The target was an Asp23/Gls24 family envelope stress response protein from Exiguobacterium, or possibly one domain of it. Its binding site combined helical surfaces with short loops, and the binder was an antibody Fv.

Target sequence: MPYENGMHSTEGDVNVSRHVVEMIAAVAVKETKHVSFTQEDTKLSERALMKHVKVDESDEGITINLSLYIAYGQSIIKTVTAVQERITQDMDTMLAMTPRSVNVKVVGIQL

Starting design: VH: QVQLVQSGAEVKKPGSSVKVSCKASGYTFTSANIHWVRQAPGQGLEWMGVILPKYGVADYNQRFKGRVTITADESTSTAYMELSSLRSEDTAVYYCARTLEGSTEAAYWGQGTLVTVSS VL: DIVMTQTPLSLSVTPGQPASISCRSSRSLVNSKGENQLHWYLQKPGQSPQLLIYKASNRFIGVPDRFSGSGSGTDFTLKISRVEAEDVGVYYCSQTLNYPTTFGQGTKLEIK

The predicted pose of the binder on its target:
Amino acid sequence: MPYENGMHSTEGDVNVSRHVVEMIAAVAVKETKHVSFTQEDTKLSERALMKHVKVDESDEGITINLSLYIAYGQSIIKTVTAVQERITQDMDTMLAMTPRSVNVKVVGIQL
Amino acid sequence: QVQLVQSGAEVKKPGSSVKVSCKASGYTFTSANIHWVRQAPGQGLEWMGVILPKYGVADYNQRFKGRVTITADESTSTAYMELSSLRSEDTAVYYCARTLEGSTEAAYWGQGTLVTVSS
Amino acid sequence: DIVMTQTPLSLSVTPGQPASISCRSSRSLVNSKGENQLHWYLQKPGQSPQLLIYKASNRFIGVPDRFSGSGSGTDFTLKISRVEAEDVGVYYCSQTLNYPTTFGQGTKLEIK
């Protein structure tokens, strides 16, 4: 029975399920000032916010892709950096992982 | 003094379910993850899954094919593991264990809960 | 799944003598931060597992300095410089690089 010898494994390529990363990122965005996934995030549950997080997994690690609105009058660079740093910090704290990248596309102004 | 106290031993029939509790104390419940690990008599350790109490999300060993459900109740600082469609090979001691903060290894373990599946 | 292979599976040691346990993984356990996600546990008779060594070489709090861990990548060693009666039990290595986390088969240590 050489299962131990790696004869077959469909597991083990992913160090965490995608939905865990999605929830961490969604909560990080929700708790960061001046950003949102939509114009109406306060009306959405955390589970609904998860659906706005795109997670790509590869041999090189986890890439997180977000499309965000930024509040009027806020520095785009500072605000995007705050989101990226918060997600990176939360993944390290909860999973002992560092994402390969956290990519943010600014899609509009939060009204 | 981190402490994890588990529910008592259970005897179950094949095809039924068991739900084991793990009450945590001595730390902020949402600051660390809770893992579930089982050990069949005379055998080694097998990871079942993890709950991240801050987020209410869990992740599982696919070997159990959706028979395991891990939850947490923040208001009582208690994690739960439910294993359904029990078989005789599910007879084991079930442990909950807490990780170190910012790490992945299980540092603090409950006392274990023996579940016996007998027809 | 990452396979963890321990050798030997059993040890009989005279008190005061050294002991060495090997753990080999089916892939490198180095994470993106350069840390080895390899840990050692002792399960004394009738007890829950207890953490001895984390991230290959760090002793957990309260663990005597006669326990040391070394190695990197795929090959790891736990050493006990002078075995004492209280060291009796089963030693497990474990990886936490990927889910499912996995354990070696265990090494039973006995006093002779």

All effects described here came from computed structures judged at their interface, and neither structures nor outcomes were measured. Numbering runs sequentially along each chain rather than by an antibody scheme. Binder residues are marked VH or VL, and unmarked residues belong to the target.

In the starting model, CDR-H2 lay against the target helix bearing H19, V20, M23, I24 and V27. CDR-H1 and CDR-H3 met M94 and A96, CDR-L3 rested on N15 and V16, and VL K33 formed a salt bridge with D92. Each variant was built on and compared with the template, meaning the best design up to that point.

## Variant 1: VH L52I

Versus the template, the VH L52I variant was predicted to be a far weaker binder. The leucine in CDR-H2 had only grazed V20, I24, M94 and L95, yet isoleucine left the model without a reliable pose. Such light contacts did not explain the loss, though branching next to the backbone may have disturbed the loop.

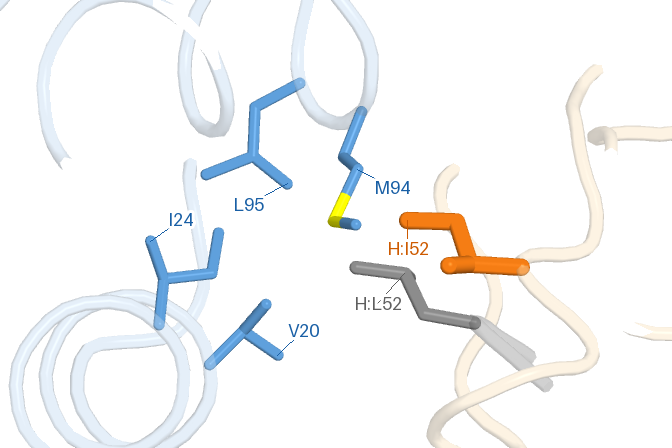
VH L52I is shown near V20, I24, M94 and L95, with the old side chain gray, the new one orange and target residues blue. Each close-up shows one of several predicted models, with close polar atoms joined by dashes; the text counts only contacts that most of the models share.

## Variant 2: VH V57P and VH G102R

Once VH V57P and VH G102R were introduced, predicted binding became much weaker. VH V57 had packed against H19, V20 and M23, whereas VH G102 in CDR-H3 had just brushed T93. The variant could not be placed with confidence. Proline may have distorted a well-seated stretch of CDR-H2, but the arginine could also have been responsible.

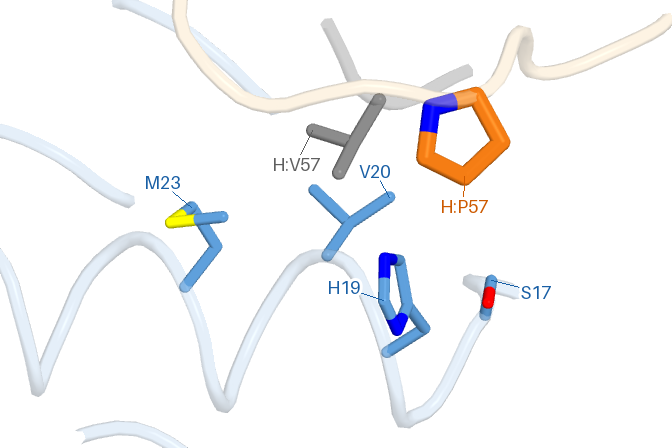
VH V57P is shown with S17, H19, V20 and M23.

## Variant 3: VL L97F

Under VL L97F, the computed affinity hardly moved. The CDR-L3 leucine had made no steady contact, and phenylalanine only skimmed M97, apparently finding little surface to bury. The template was kept.

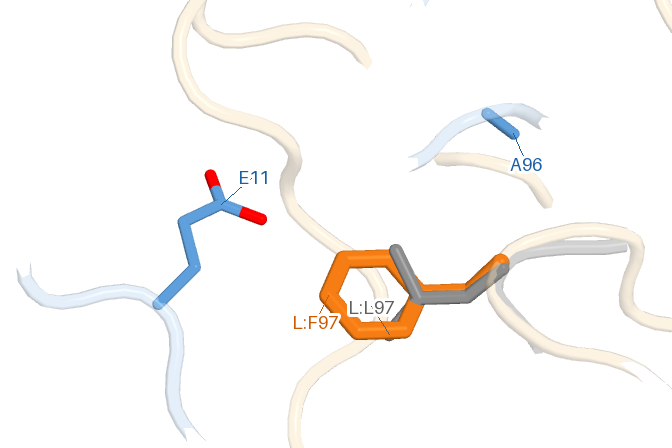
VL L97F is shown with E11 and A96, the old binder overlaid on the new pose.

## Variant 4: VH G102Y

VH G102Y left the modelled complex about as stable as before. Tyrosine packed against T93, which glycine had scarcely reached. There was evidently room for a ring, but the added contact brought no clear benefit and the substitution was dropped.

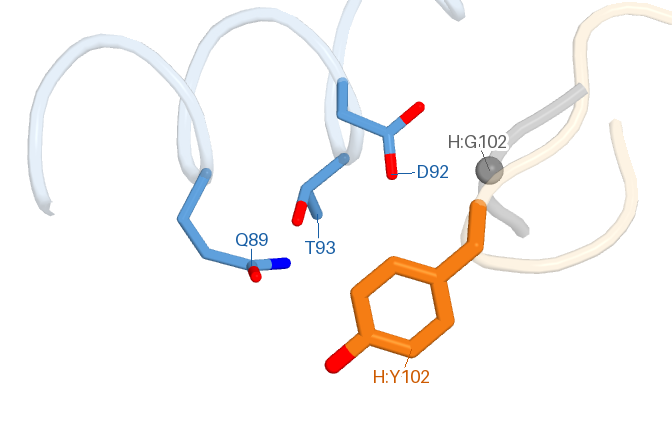
VH G102Y is shown with Q89, D92 and T93.

## Variant 5: VH D59S

For VH D59S, the predicted effect on binding was strongly unfavorable. The CDR-H2 aspartate had hydrogen-bonded to the side chain and backbone of S17 and packed against S17 and V20. With serine, no dependable pose emerged. The shorter, neutral side chain probably could not replace the carboxylate's hold on this target loop.

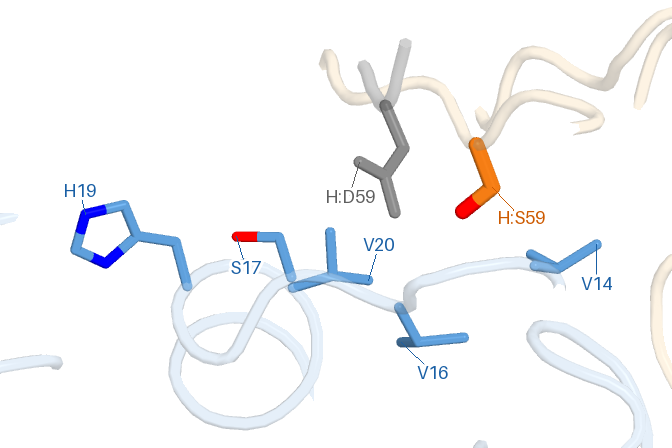
VH D59S is shown with V14, V16, S17, H19 and V20.

## Variant 6: VH N33Y and VL L97I

The variant carrying VH N33Y and VL L97I was expected to bind far less tightly than the template. VH N33 in CDR-H1 had hydrogen-bonded to the M94 backbone, while VL L97 had no steady partner. The new complex had no trustworthy pose. Crowding by tyrosine near M94 was a plausible cause, although neither substitution was tested alone.

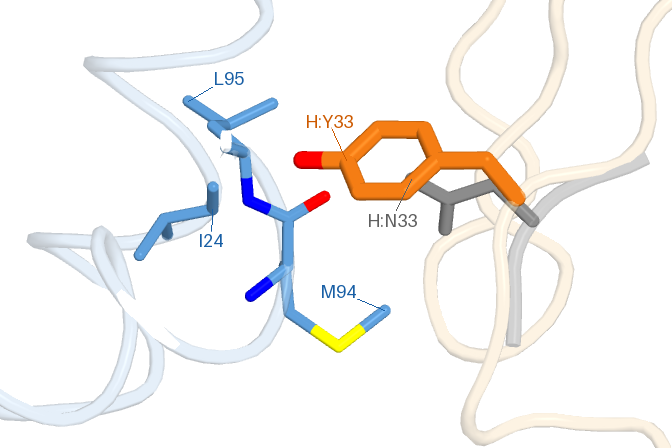
VH N33Y is shown with I24, M94 and L95, the variant overlaid on the earlier design's pose.

## Variant 7: VH T30L and VH K54W

Against the template, the variant with VH T30L and VH K54W was probably a much weaker binder, according to the model. VH T30 in CDR-H1 had no lasting target contact, and VH K54 in CDR-H2 sat near the like-charged R86. Removing that charge might have offered relief, but the pose became uncertain. The old contacts did not explain this, and neither substitution could be singled out.

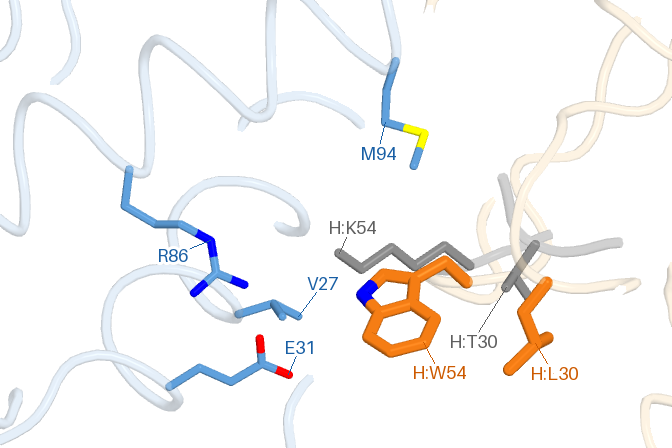
VH K54W and VH T30L are shown with V27, E31, R86 and M94.

## Variant 8: VH T104V

With VH T104V in place, the design became a tighter binder in the prediction. Threonine in CDR-H3 had packed against A96, and valine kept that contact while adding L95. Exchanging a hydroxyl for a methyl preserves the shape and likely suited this nonpolar patch. This variant became the template.

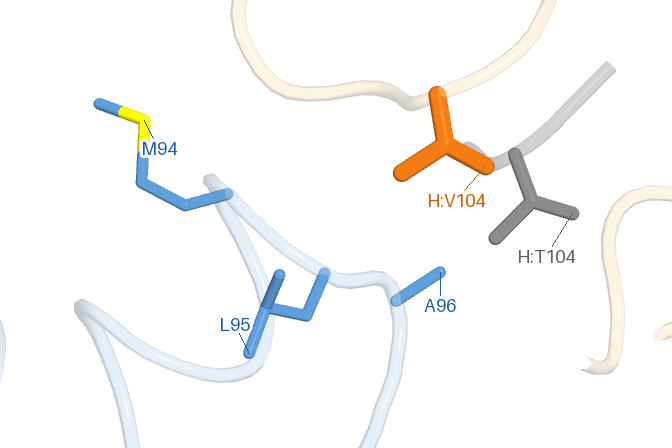
VH T104V is shown with M94, L95 and A96.

## Variant 9: VH Y55L

Under VH Y55L, predicted affinity fell sharply. The CDR-H2 tyrosine had covered M23, I24, V27 and M94, and leucine lost I24. The pose shifted, bringing VH L52 against M94 but breaking the backbone hydrogen bonds from VH G56 to R47 and from VL Y99 to N15. Hydrophobic character alone seemed insufficient here.

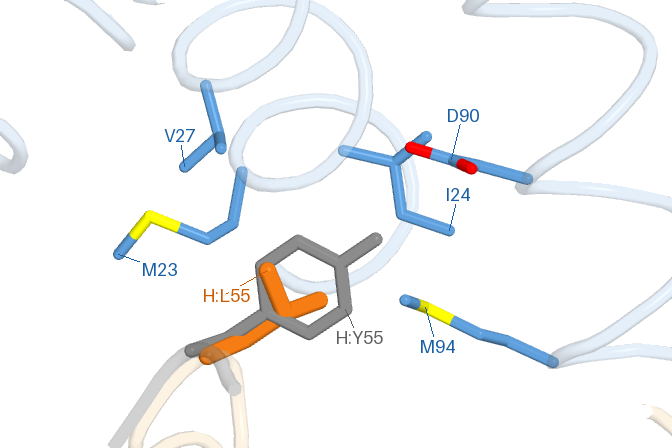
VH Y55L is shown with M23, I24, V27, D90 and M94.

## Variant 10: VH Y55W

VH Y55W greatly destabilized the modelled complex. Tryptophan retained all of tyrosine's packing partners and also reached D90, but the pose again shifted and the same backbone bonds to R47 and N15 were lost. Since both a smaller and a larger side chain displaced the binder, tyrosine's particular shape probably set how the Fv sat on the target.

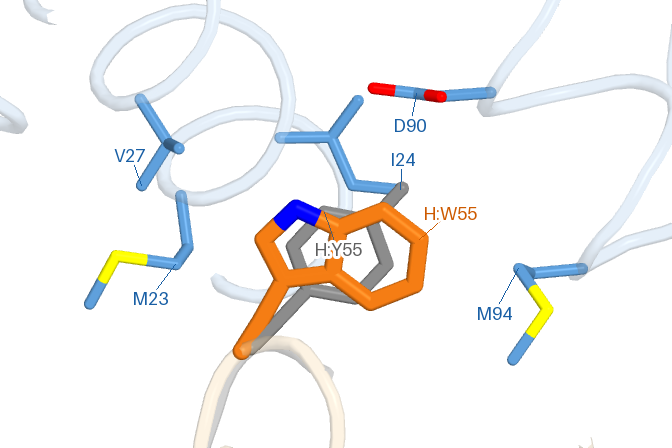
VH Y55W is shown with M23, I24, V27, D90 and M94, the old binder overlaid on the new pose.

## Variant 11: VL P100R

For VL P100R, the computed verdict on binding was favorable. The CDR-L3 proline had no steady contact, whereas arginine packed against N15 and hydrogen-bonded to its backbone. VL I2 and VL L97 gained packing on V14, and VL N98 on V16. In exchange, the hydrogen bonds from VH N33 to M94 and VL Y99 to N15 disappeared, as did the packing of VH D59 on S17.

A long hydrogen-bond donor suits exposed backbone, and it probably helped settle this target segment against VL. The variant became the template, carrying VH T104V with it.

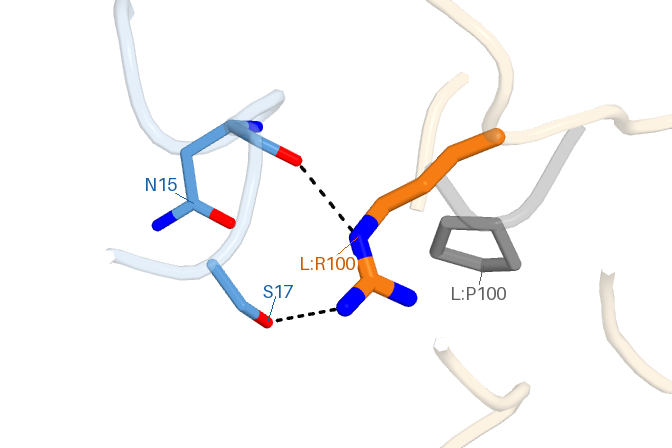
VL P100R is shown with N15 and S17, the old binder overlaid on the new pose.

## Variant 12: VL R27I and VL N98D

The variant with VL R27I and VL N98D was predicted to bind about as tightly as the template. In CDR-L1, isoleucine packed on G12 where arginine had packed on V14. In CDR-L3, aspartate kept asparagine's packing on V14, V16 and M97 and added a hydrogen bond to the N15 backbone. VH K54 also gained a salt bridge with E31. These changes may have been minor or offsetting, and neither substitution was kept.

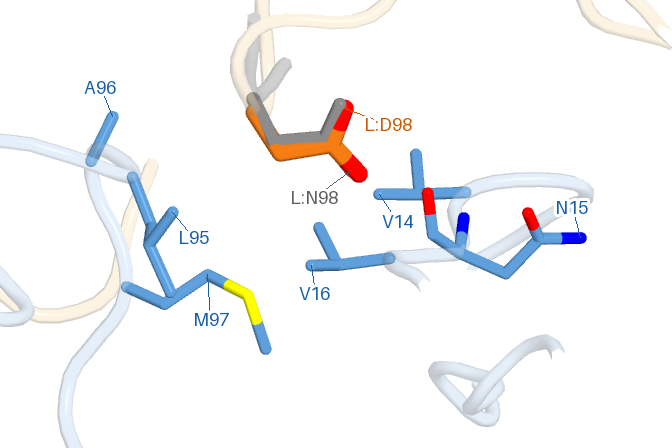
VL N98D is shown with V14, N15, V16, L95, A96 and M97.

## Variant 13: VH A58Y and VL R27Y

Compared with the template, the variant with VH A58Y and VL R27Y was expected to be a similarly good binder. VH Y58 preserved alanine's hydrogen bond to H19, presumably because it came from the CDR-H2 backbone. VL Y27 gave up the packing on V14 and only grazed T10, while VL Y99 gained a bond to the S17 backbone. Neither new ring found substantial packing, and the template stood.

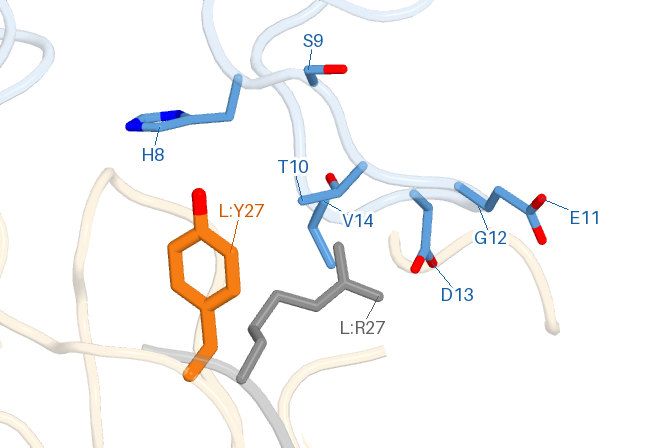
VL R27Y is shown with the target stretch from H8 to V14.

## Variant 14: VH G56H

Once VH G56H was introduced, modelled binding was neither clearly tighter nor weaker. Glycine's backbone hydrogen bond to R47 gave way to a bond between histidine and E46. VH Y55 gained a hydrogen bond to D90, and VL I2 lost its packing on V14. This looked like an even trade, and glycine stayed.

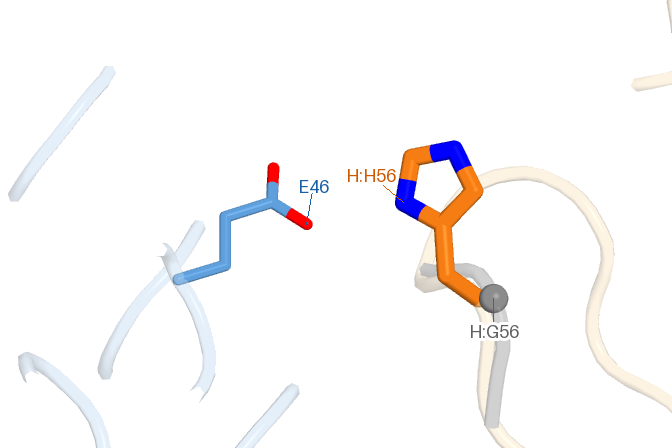
VH G56H is shown with E46.

## Variant 15: VH K54R

Under VH K54R, predicted affinity stayed about level. Arginine formed a salt bridge with E31 but, like lysine, remained near the positive R86, and VL I2 lost its contact with V14. Lingering repulsion may have offset the new attraction. The substitution was not retained.

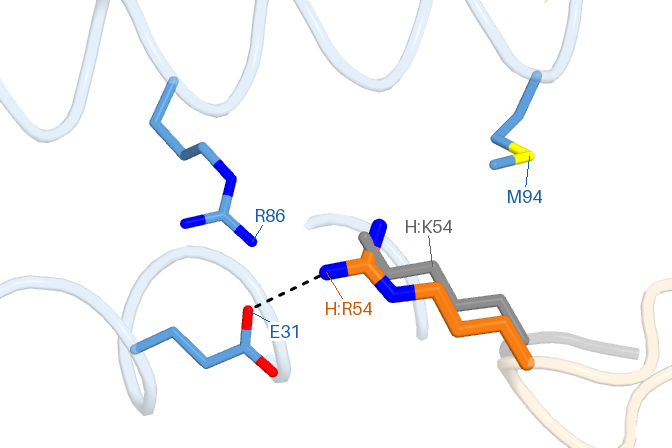
VH K54R is shown with E31, R86 and M94.

## Variant 16: VH K54Y and VL Q37R

Together, VH K54Y and VL Q37R stabilized the predicted complex. Tyrosine removed the positive charge near R86 and both packed against and hydrogen-bonded to E31. VL R37 in CDR-L1 merely brushed A96, as glutamine had. Elsewhere, VH Y55 bonded to D90 and VH D59 regained its packing on S17, while VL L97 lost V14 and VL D1 came near the like-charged D13.

A neutral ring with a hydroxyl plausibly suited a spot between opposite charges. An aromatic ring was no guarantee, given the earlier variant containing VH K54W, and the gain could not be assigned to either substitution alone. Both entered the template.

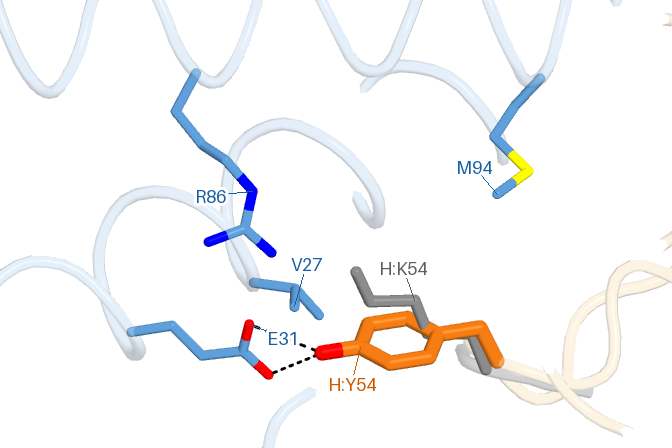
VH K54Y is shown with V27, E31, R86 and M94.

## Variant 17: VH S103T

For VH S103T, the predicted effect on binding was neutral. Serine in CDR-H3 had made only slight contact with T93, and the threonine variant formed a backbone-to-backbone hydrogen bond with it. That bond apparently added little, and the template was unchanged.

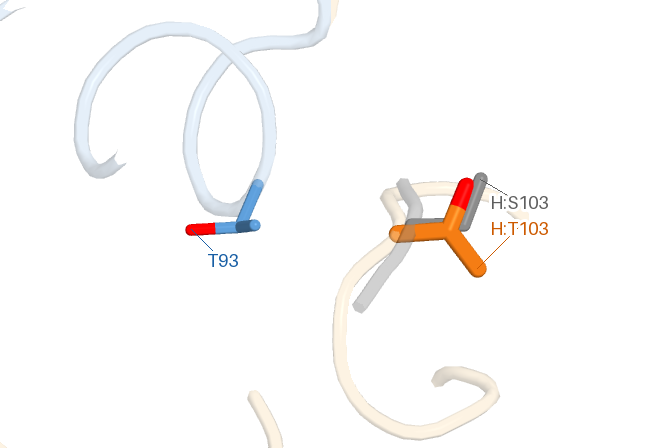
VH S103T is shown with T93.

## The resulting design

The best design was variant 16, carrying VH K54Y, VH T104V, VL Q37R and VL P100R. It was predicted to bind far better than the starting design, with a confidently modelled interface.

Final design: VH: QVQLVQSGAEVKKPGSSVKVSCKASGYTFTSANIHWVRQAPGQGLEWMGVILPYYGVADYNQRFKGRVTITADESTSTAYMELSSLRSEDTAVYYCARTLEGSVEAAYWGQGTLVTVSS VL: DIVMTQTPLSLSVTPGQPASISCRSSRSLVNSKGENRLHWYLQKPGQSPQLLIYKASNRFIGVPDRFSGSGSGTDFTLKISRVEAEDVGVYYCSQTLNYRTTFGQGTKLEIK

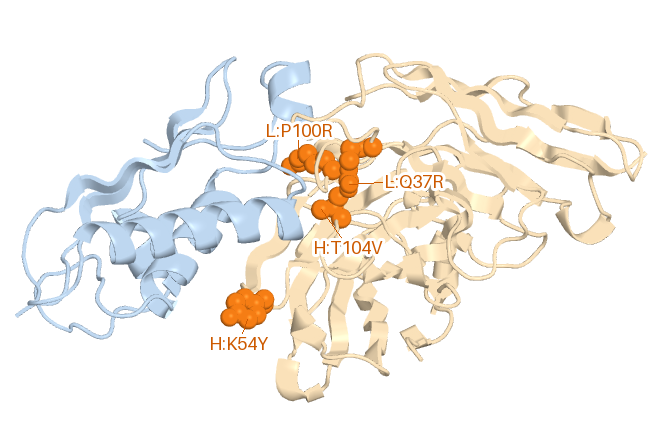
The whole final complex is shown with the target pale blue, the binder pale orange and side chains that differ from the start as orange spheres.

## What the predictions favored

The predictions favored a largely conserved CDR-H2 at the heart of the interface. That meant tyrosine at VH 55 over M23, I24, V27 and M94, aspartate at VH 59 bonding to S17, and leucine at VH 52. Valine at VH 57 packed on H19, V20 and M23 throughout the line from starting to final interface, though its importance was never isolated.

Around this core, they favored a small nonpolar side chain at VH 104 against L95 and A96, and arginine at VL 100 to engage the N15 backbone. Tyrosine at VH 54, facing E31, was favored in combination with VL R37. The final model also had VL N98 and VL Y99 packing on V16, and salt bridges from VL K33 to D92 and VL R27 to E11, although VL R27 appeared replaceable.

The changes to avoid were leucine or tryptophan at VH 55, serine at VH 59 and isoleucine at VH 52. VH V57P, VH N33Y and VH K54W remained suspect, each having appeared only in a pair with much weaker predicted binding. Extra bulk at VL 97 or VH 102 and additional contacts with T93 offered little computed benefit.